# Fitting a nanobody to a Dyadobacter soli protein

A histidine on a helix, with lysines and a short loop nearby, marks this site on the target, a beta-lactamase superfamily domain-containing protein from Dyadobacter soli. The binder is a 116-residue nanobody, numbered sequentially rather than by an antibody scheme. All structures are computed models, and all binding outcomes are predictions, not measurements.

Target: MRPCPDIRPLVIPHEYKAGTLLTTSDFEVNALQTVHPPVDESYALRFRLGEKVVVFSGDTAYFPPLAKFASRADFLVHEVMNGPAVEEMVKRRPNAVRLKASILSHHTLAEDVGKIASAAKVKTLILTHFVPPDDKSLTDEVWTKAVHTSYSGKIIVGKDLLQIAL

Starting nanobody: QVQLVESGGGLVQPRGSLRLSCAASGFTIDDYTMSWYRQAPGKEREMVSTISDDDDYTNYSDSVKGRFTISRDNAKNTVYLHMNSLKPEDTAVYYCNAMYDESDPWGQGTQVTVSS

In the nanobody's CDR2 loop, Tyr57 hydrogen-bonds to that histidine, His148, and Asp54 pairs with target Lys154. CDR3 reaches target Arg72 and Lys121, while framework charges meet target Glu141 and Lys145. Each step alters the incumbent, the best design so far.

## 1. M99P/S103D/D104S

Q: Which label fits M99P/S103D/D104S: beneficial, detrimental or neutral?

A: Detrimental, by prediction. In the incumbent, binder Met99 rests against target Lys121 and binder Asp104 forms a salt bridge with it, while Ser103 has no steady partner. The variant cannot be placed reliably. Moving the charge or constraining the loop with proline may be responsible.

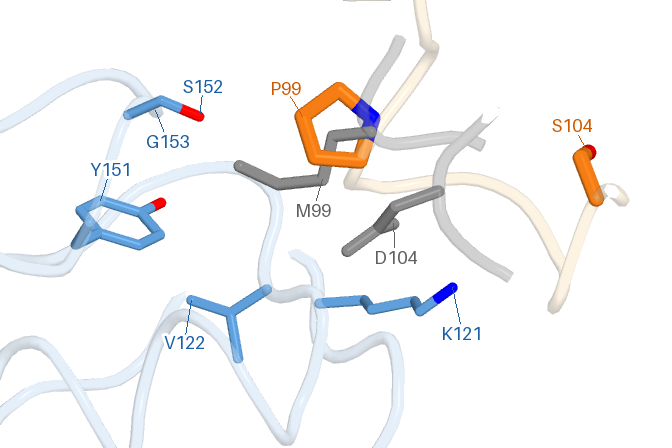
M99P and D104S near target Lys121 and Tyr151, with old side chains gray, new ones orange and target residues blue. Each close-up shows one of several predicted models, with close polar atoms joined by dashes; only those that persist from model to model count as bonds in the text.

## 2. M99F/Y100N/E102Y

Q: Does binding survive M99F/Y100N/E102Y intact?

A: No, it is predicted to weaken. Beforehand, binder Met99 touches target Lys121, and target Arg72 hydrogen-bonds with binder Tyr100's backbone and grazes binder Glu102. Afterward, no dependable arrangement emerges. A rigid ring may fit worse than flexible methionine, though that swap is not isolated.

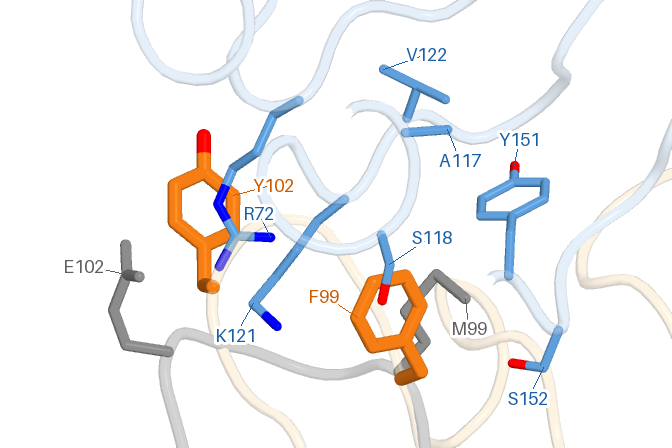
M99F and E102Y overlaid on the earlier pose, near target Arg72 and Lys121.

## 3. Y57F/M99W/E102Y

Q: What is the expected binding outcome of Y57F/M99W/E102Y?

A: Probably diminished binding. Binder Tyr57 loses its hydrogen-bonding hydroxyl near target His148, bulky tryptophan replaces the methionine against target Lys121, and an acid near target Arg72 disappears. The variant's placement is uncertain, and no single swap can be blamed.

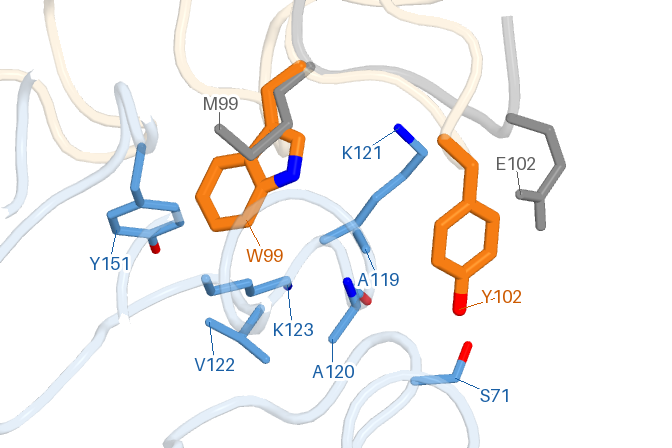
M99W and E102Y overlaid on the earlier pose, near target Lys121 and Tyr151.

## 4. T33F

Q: Is binding increased, decreased or unchanged by T33F?

A: Decreased, in the model. Binder Thr33, in CDR1, only brushes target Ser152 and Gly153. With phenylalanine there, the nanobody finds no convincing position, perhaps because the ring needs more room than this loop leaves.

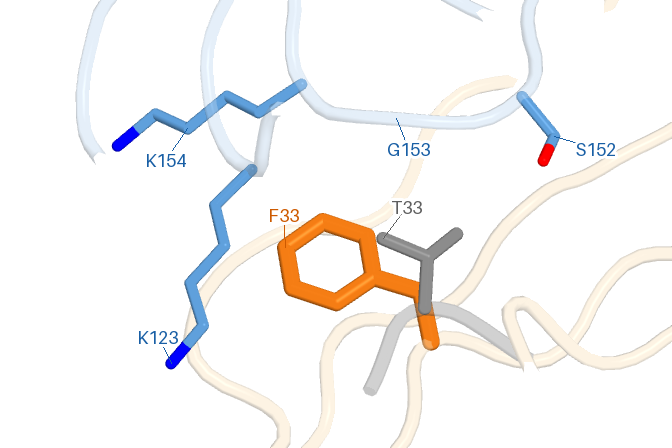
T33F beside target Ser152, Gly153 and Lys154.

## 5. S52H/D56G/Y57F

Q: Would S52H/D56G/Y57F make a stronger or a weaker candidate?

A: Weaker, the prediction suggests. Binder Ser52 and Asp56 have no lasting target contacts, whereas Tyr57 lies against target His148 and Lys154. The new complex is too uncertain to interpret. Histidine's bulk, glycine's flexibility and the missing hydroxyl are all possible causes.

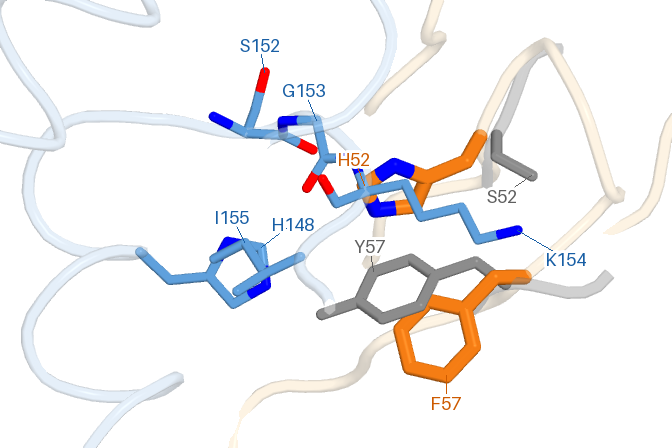
Y57F and S52H overlaid on the earlier pose, near target His148 and Lys154.

## 6. D31Y

Q: Is D31Y beneficial, detrimental or neutral?

A: Detrimental, as computed. Binder Asp31 just reaches target Lys123, and the tyrosine variant has no well-defined placement. So faint a contact does not explain the decline.

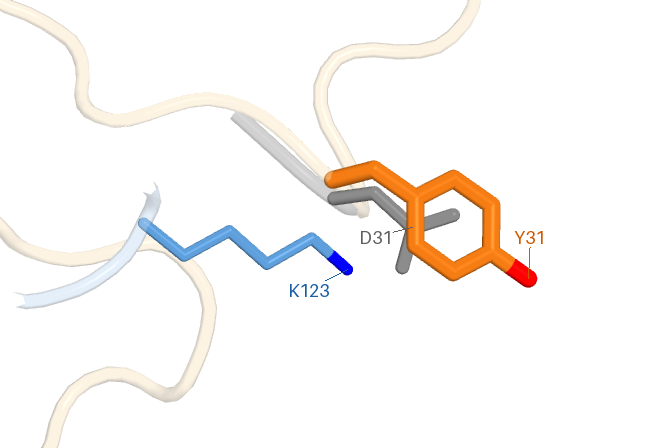
D31Y overlaid on the earlier pose, near target Lys123.

## 7. D54N/D56E/Y100K

Q: Does binding come through D54N/D56E/Y100K intact?

A: No, predicted binding weakens. Neutral asparagine cannot keep binder Asp54's salt bridge to target Lys154, and lysine adds positive charge where the binder's backbone bonds to target Arg72. Binder Asp56 has no steady contact to lose. Either charge change could explain why the variant lacks a clear fit.

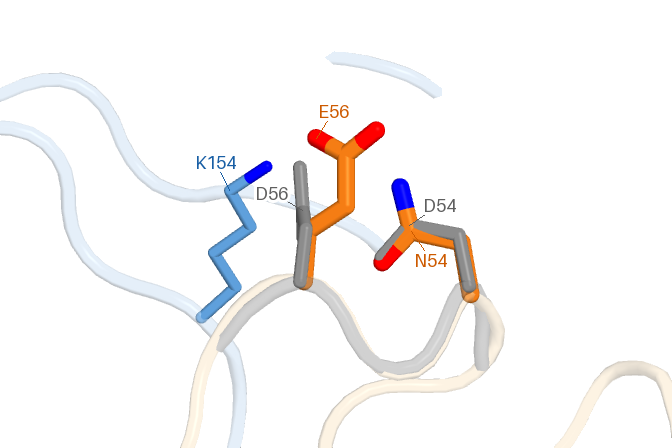
D54N and D56E overlaid on the earlier pose, near target Lys154.

## 8. D31I

Q: What binding outcome is expected from D31I?

A: Probably diminished binding. Binder Asp31's light touch on target Lys123 again gives way to an uncertain complex. Both isoleucine and tyrosine replace a small polar residue with a larger, more hydrophobic one, which may suit this edge poorly.

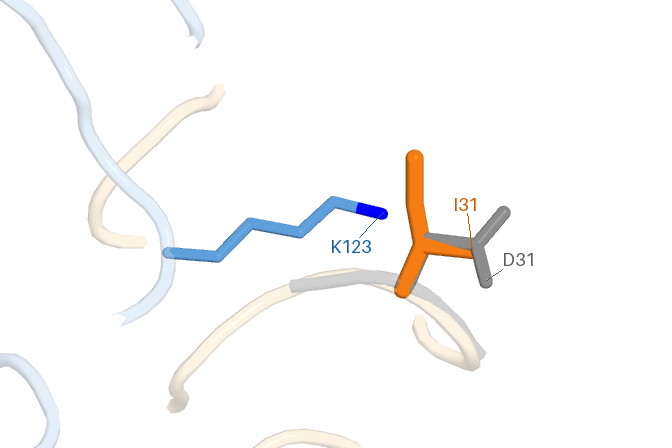
D31I overlaid on the earlier pose, near target Lys123.

## 9. E102N

Q: Does E102N leave binding increased, decreased or unchanged?

A: Decreased, by prediction. Binder Glu102 only skims target Arg72, yet the asparagine variant cannot be positioned with confidence. Longer-range attraction between the charges may matter. The starting design is still the incumbent.

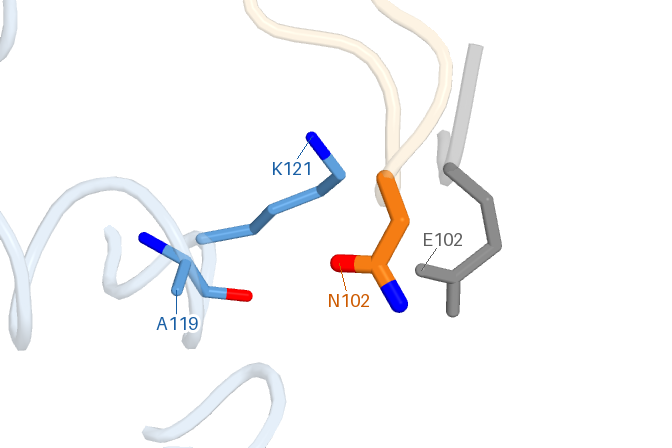
E102N overlaid on the earlier pose, near target Ala119 and Lys121.

## 10. D31S/T50P/Y57F

Q: Would D31S/T50P/Y57F be a stronger or a weaker candidate?

A: Far stronger, the prediction suggests. Binder Ser31 has no steady contact, and Pro50 merely grazes target Ser152, whose backbone the threonine hydrogen-bonds. Binder Phe57 gives up target His148 but stays against target Lys154, whose long hydrocarbon stem suits a ring.

The nanobody shifts, losing its Asp62 salt bridge to target Lys145. Its Tyr100 backbone now bonds to target Lys121 instead of Arg72, which pairs with binder Asp101. The gain may come from this new seating, but cannot be assigned to one swap, and Y57F also appears in two losing variants. All three swaps carry forward.

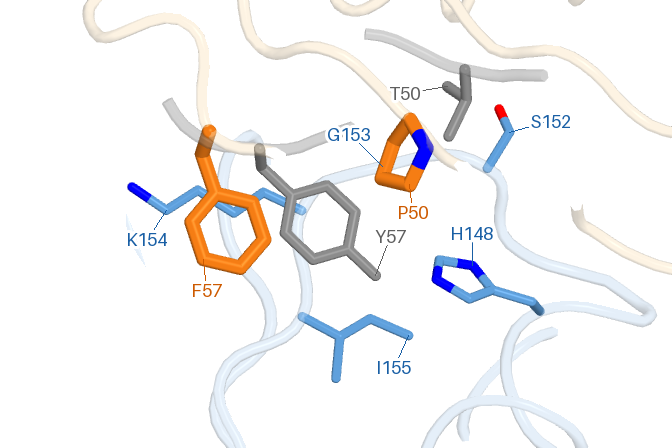
Y57F and T50P near target His148, Ser152 and Lys154.

## 11. N59L/D101Q/S103Q

Q: Which describes N59L/D101Q/S103Q: beneficial, detrimental or neutral?

A: Strongly detrimental, in the model. Binder Asn59 and Ser103 lightly touch target Thr144 and Lys121 respectively, but binder Asp101 holds target Arg72 by a salt bridge and a backbone hydrogen bond. The variant has no trustworthy placement. Losing that charge pair is a plausible cause, though it is not tested alone.

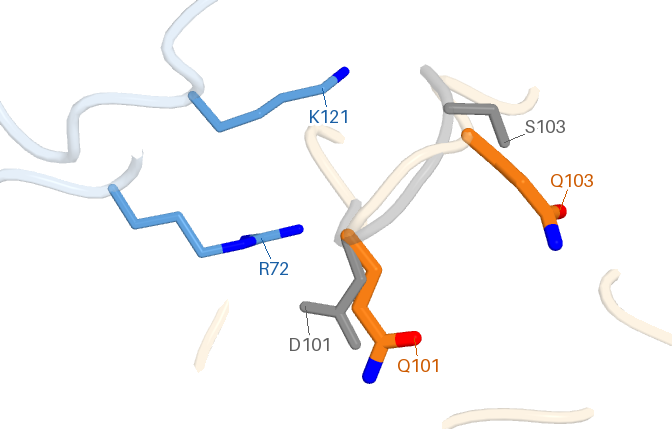
D101Q and S103Q near target Arg72 and Lys121.

## 12. Y100L

Q: Does binding survive Y100L intact?

A: Yes, and it is predicted to improve greatly. Binder Tyr100's backbone hydrogen bond to target Lys121 gives way to a glancing touch from leucine. The nanobody shifts again, and its Asp101 now nestles against target Arg72 as well as pairing with its charge. The smaller side chain may help indirectly, by letting CDR3 settle. Y100L joins the incumbent.

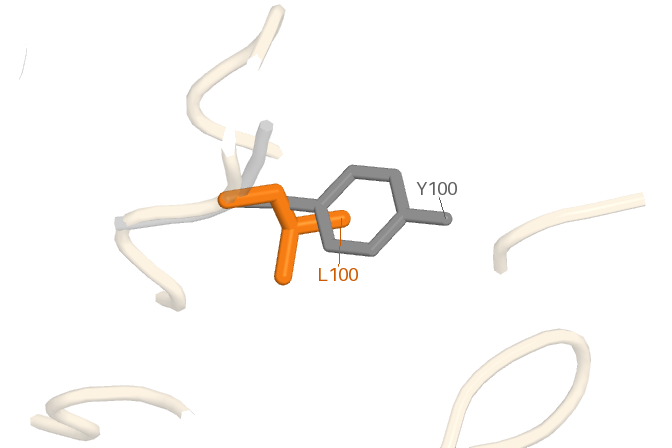
Y100L, with no target residue close enough to be drawn.

## 13. F57E/M99L/S103D

Q: What is the expected outcome of F57E/M99L/S103D?

A: Probably much diminished binding. Binder Glu57 loses the ring's contact with target Lys154 despite its complementary charge, and binder Asp55 loses its salt bridge there. Binder Met99 spans target Tyr151 and Gly153, but branched leucine covers only Tyr151. Binder position 103 still just brushes target Lys121.

New links form from binder Asp56 to target Lys154, binder Tyr37 to target Tyr151's backbone, and binder Asp104 to target Ser118. These polar gains apparently cannot repay the losses.

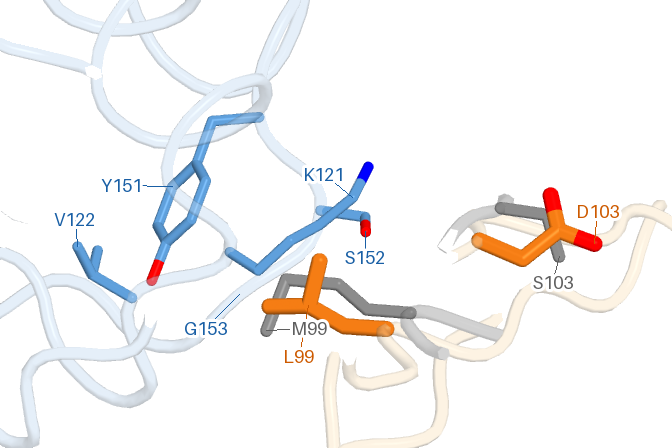
M99L and S103D near target Lys121, Tyr151 and Gly153.

## 14. M99A

Q: Is binding increased, decreased or unchanged with M99A?

A: Sharply decreased, as computed. Alanine is probably too short to replace binder Met99 against target Tyr151 and Gly153, and no reliable complex results. This lone swap suggests that methionine's reach matters.

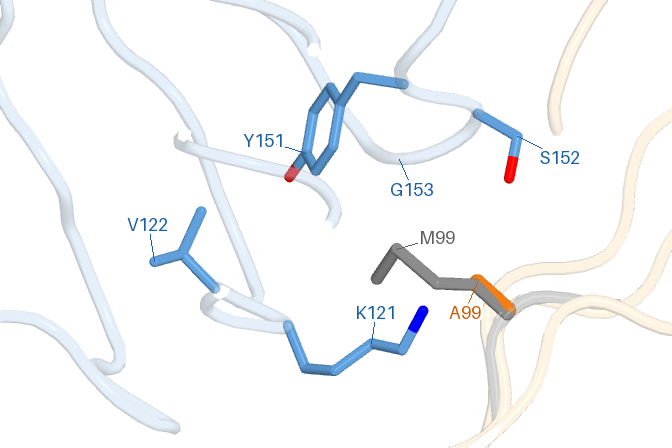
M99A overlaid on the earlier pose, near target Tyr151 and Gly153.

## 15. D55H/D101Y/D104E

Q: Would D55H/D101Y/D104E give a stronger or a weaker candidate?

A: Far weaker, it seems from the model. Binder Asp55, Asp101 and Asp104 form salt bridges with target Lys154, Arg72 and Lys121 respectively. The swaps remove two acids and lengthen the third, leaving the nanobody's position unresolved. Disrupted charge pairing is a likely cause, with each swap's share unknown.

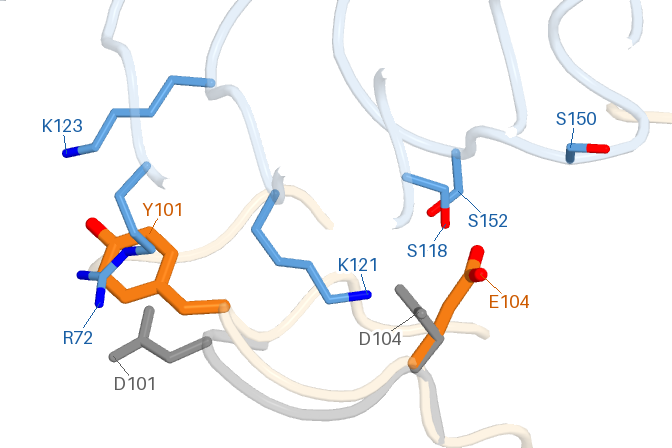
D101Y and D104E overlaid on the earlier pose, near target Arg72 and Lys121.

## 16. F57R

Q: Is F57R best labelled beneficial, detrimental or neutral?

A: Strongly detrimental, by prediction. Binder Phe57 leans on target Lys154, whereas arginine finds no steady partner. Binder Asp56 takes over from Asp55 at that lysine and binder Asn59 bonds to target Ile155's backbone, but binder Met99 slips off target Gly153. Since glutamate also loses the contact at position 57, the missing ring may matter more than the sign of the charge.

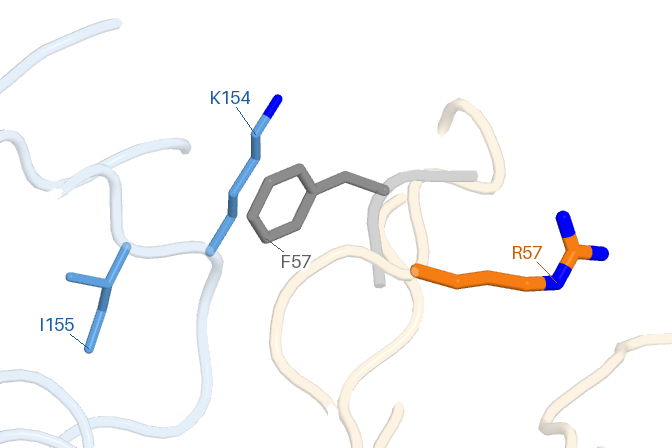
F57R near target Lys154 and Ile155.

## What this target wants

The best design overall carries D31S/T50P/Y57F/Y100L. It is predicted to bind far better than the start, with moderate confidence in its modelled interface.

Final nanobody: QVQLVESGGGLVQPRGSLRLSCAASGFTIDSYTMSWYRQAPGKEREMVSPISDDDDFTNYSDSVKGRFTISRDNAKNTVYLHMNSLKPEDTAVYYCNAMLDESDPWGQGTQVTVSS

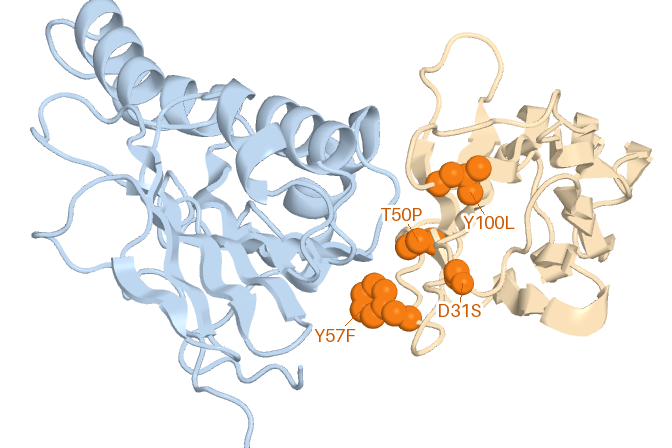
The final complex, with the target pale blue, the binder pale orange and side chains that differ from the start as orange spheres.

The predictions favor acids facing the target's basic residues: binder Asp55 at target Lys154, Asp101 at target Arg72 and Asp104 at target Lys121. They also favor an aromatic ring at binder position 57, against target Lys154, and a long, flexible methionine at 99, across target Tyr151 and Gly153.

Untested positions complete the modelled interface. Binder Tyr37 and Met47 meet target His148 and Ser152, binder Asn97 hydrogen-bonds to that serine, and binder Glu46 pairs with target Lys145. Binder Asp62 contacts target Glu141 despite their like charges.

The favored swaps make little new contact themselves and seem to reseat the nanobody: leucine at 100 individually, and Ser31, Pro50 and Phe57 as a set. The predictions argue against charged residues at binder position 57, alanine at 99, and combinations that strip away the salt-bridging acids. In the starting pose, they also disfavor large hydrophobic side chains at binder positions 31 and 33, and asparagine at 102.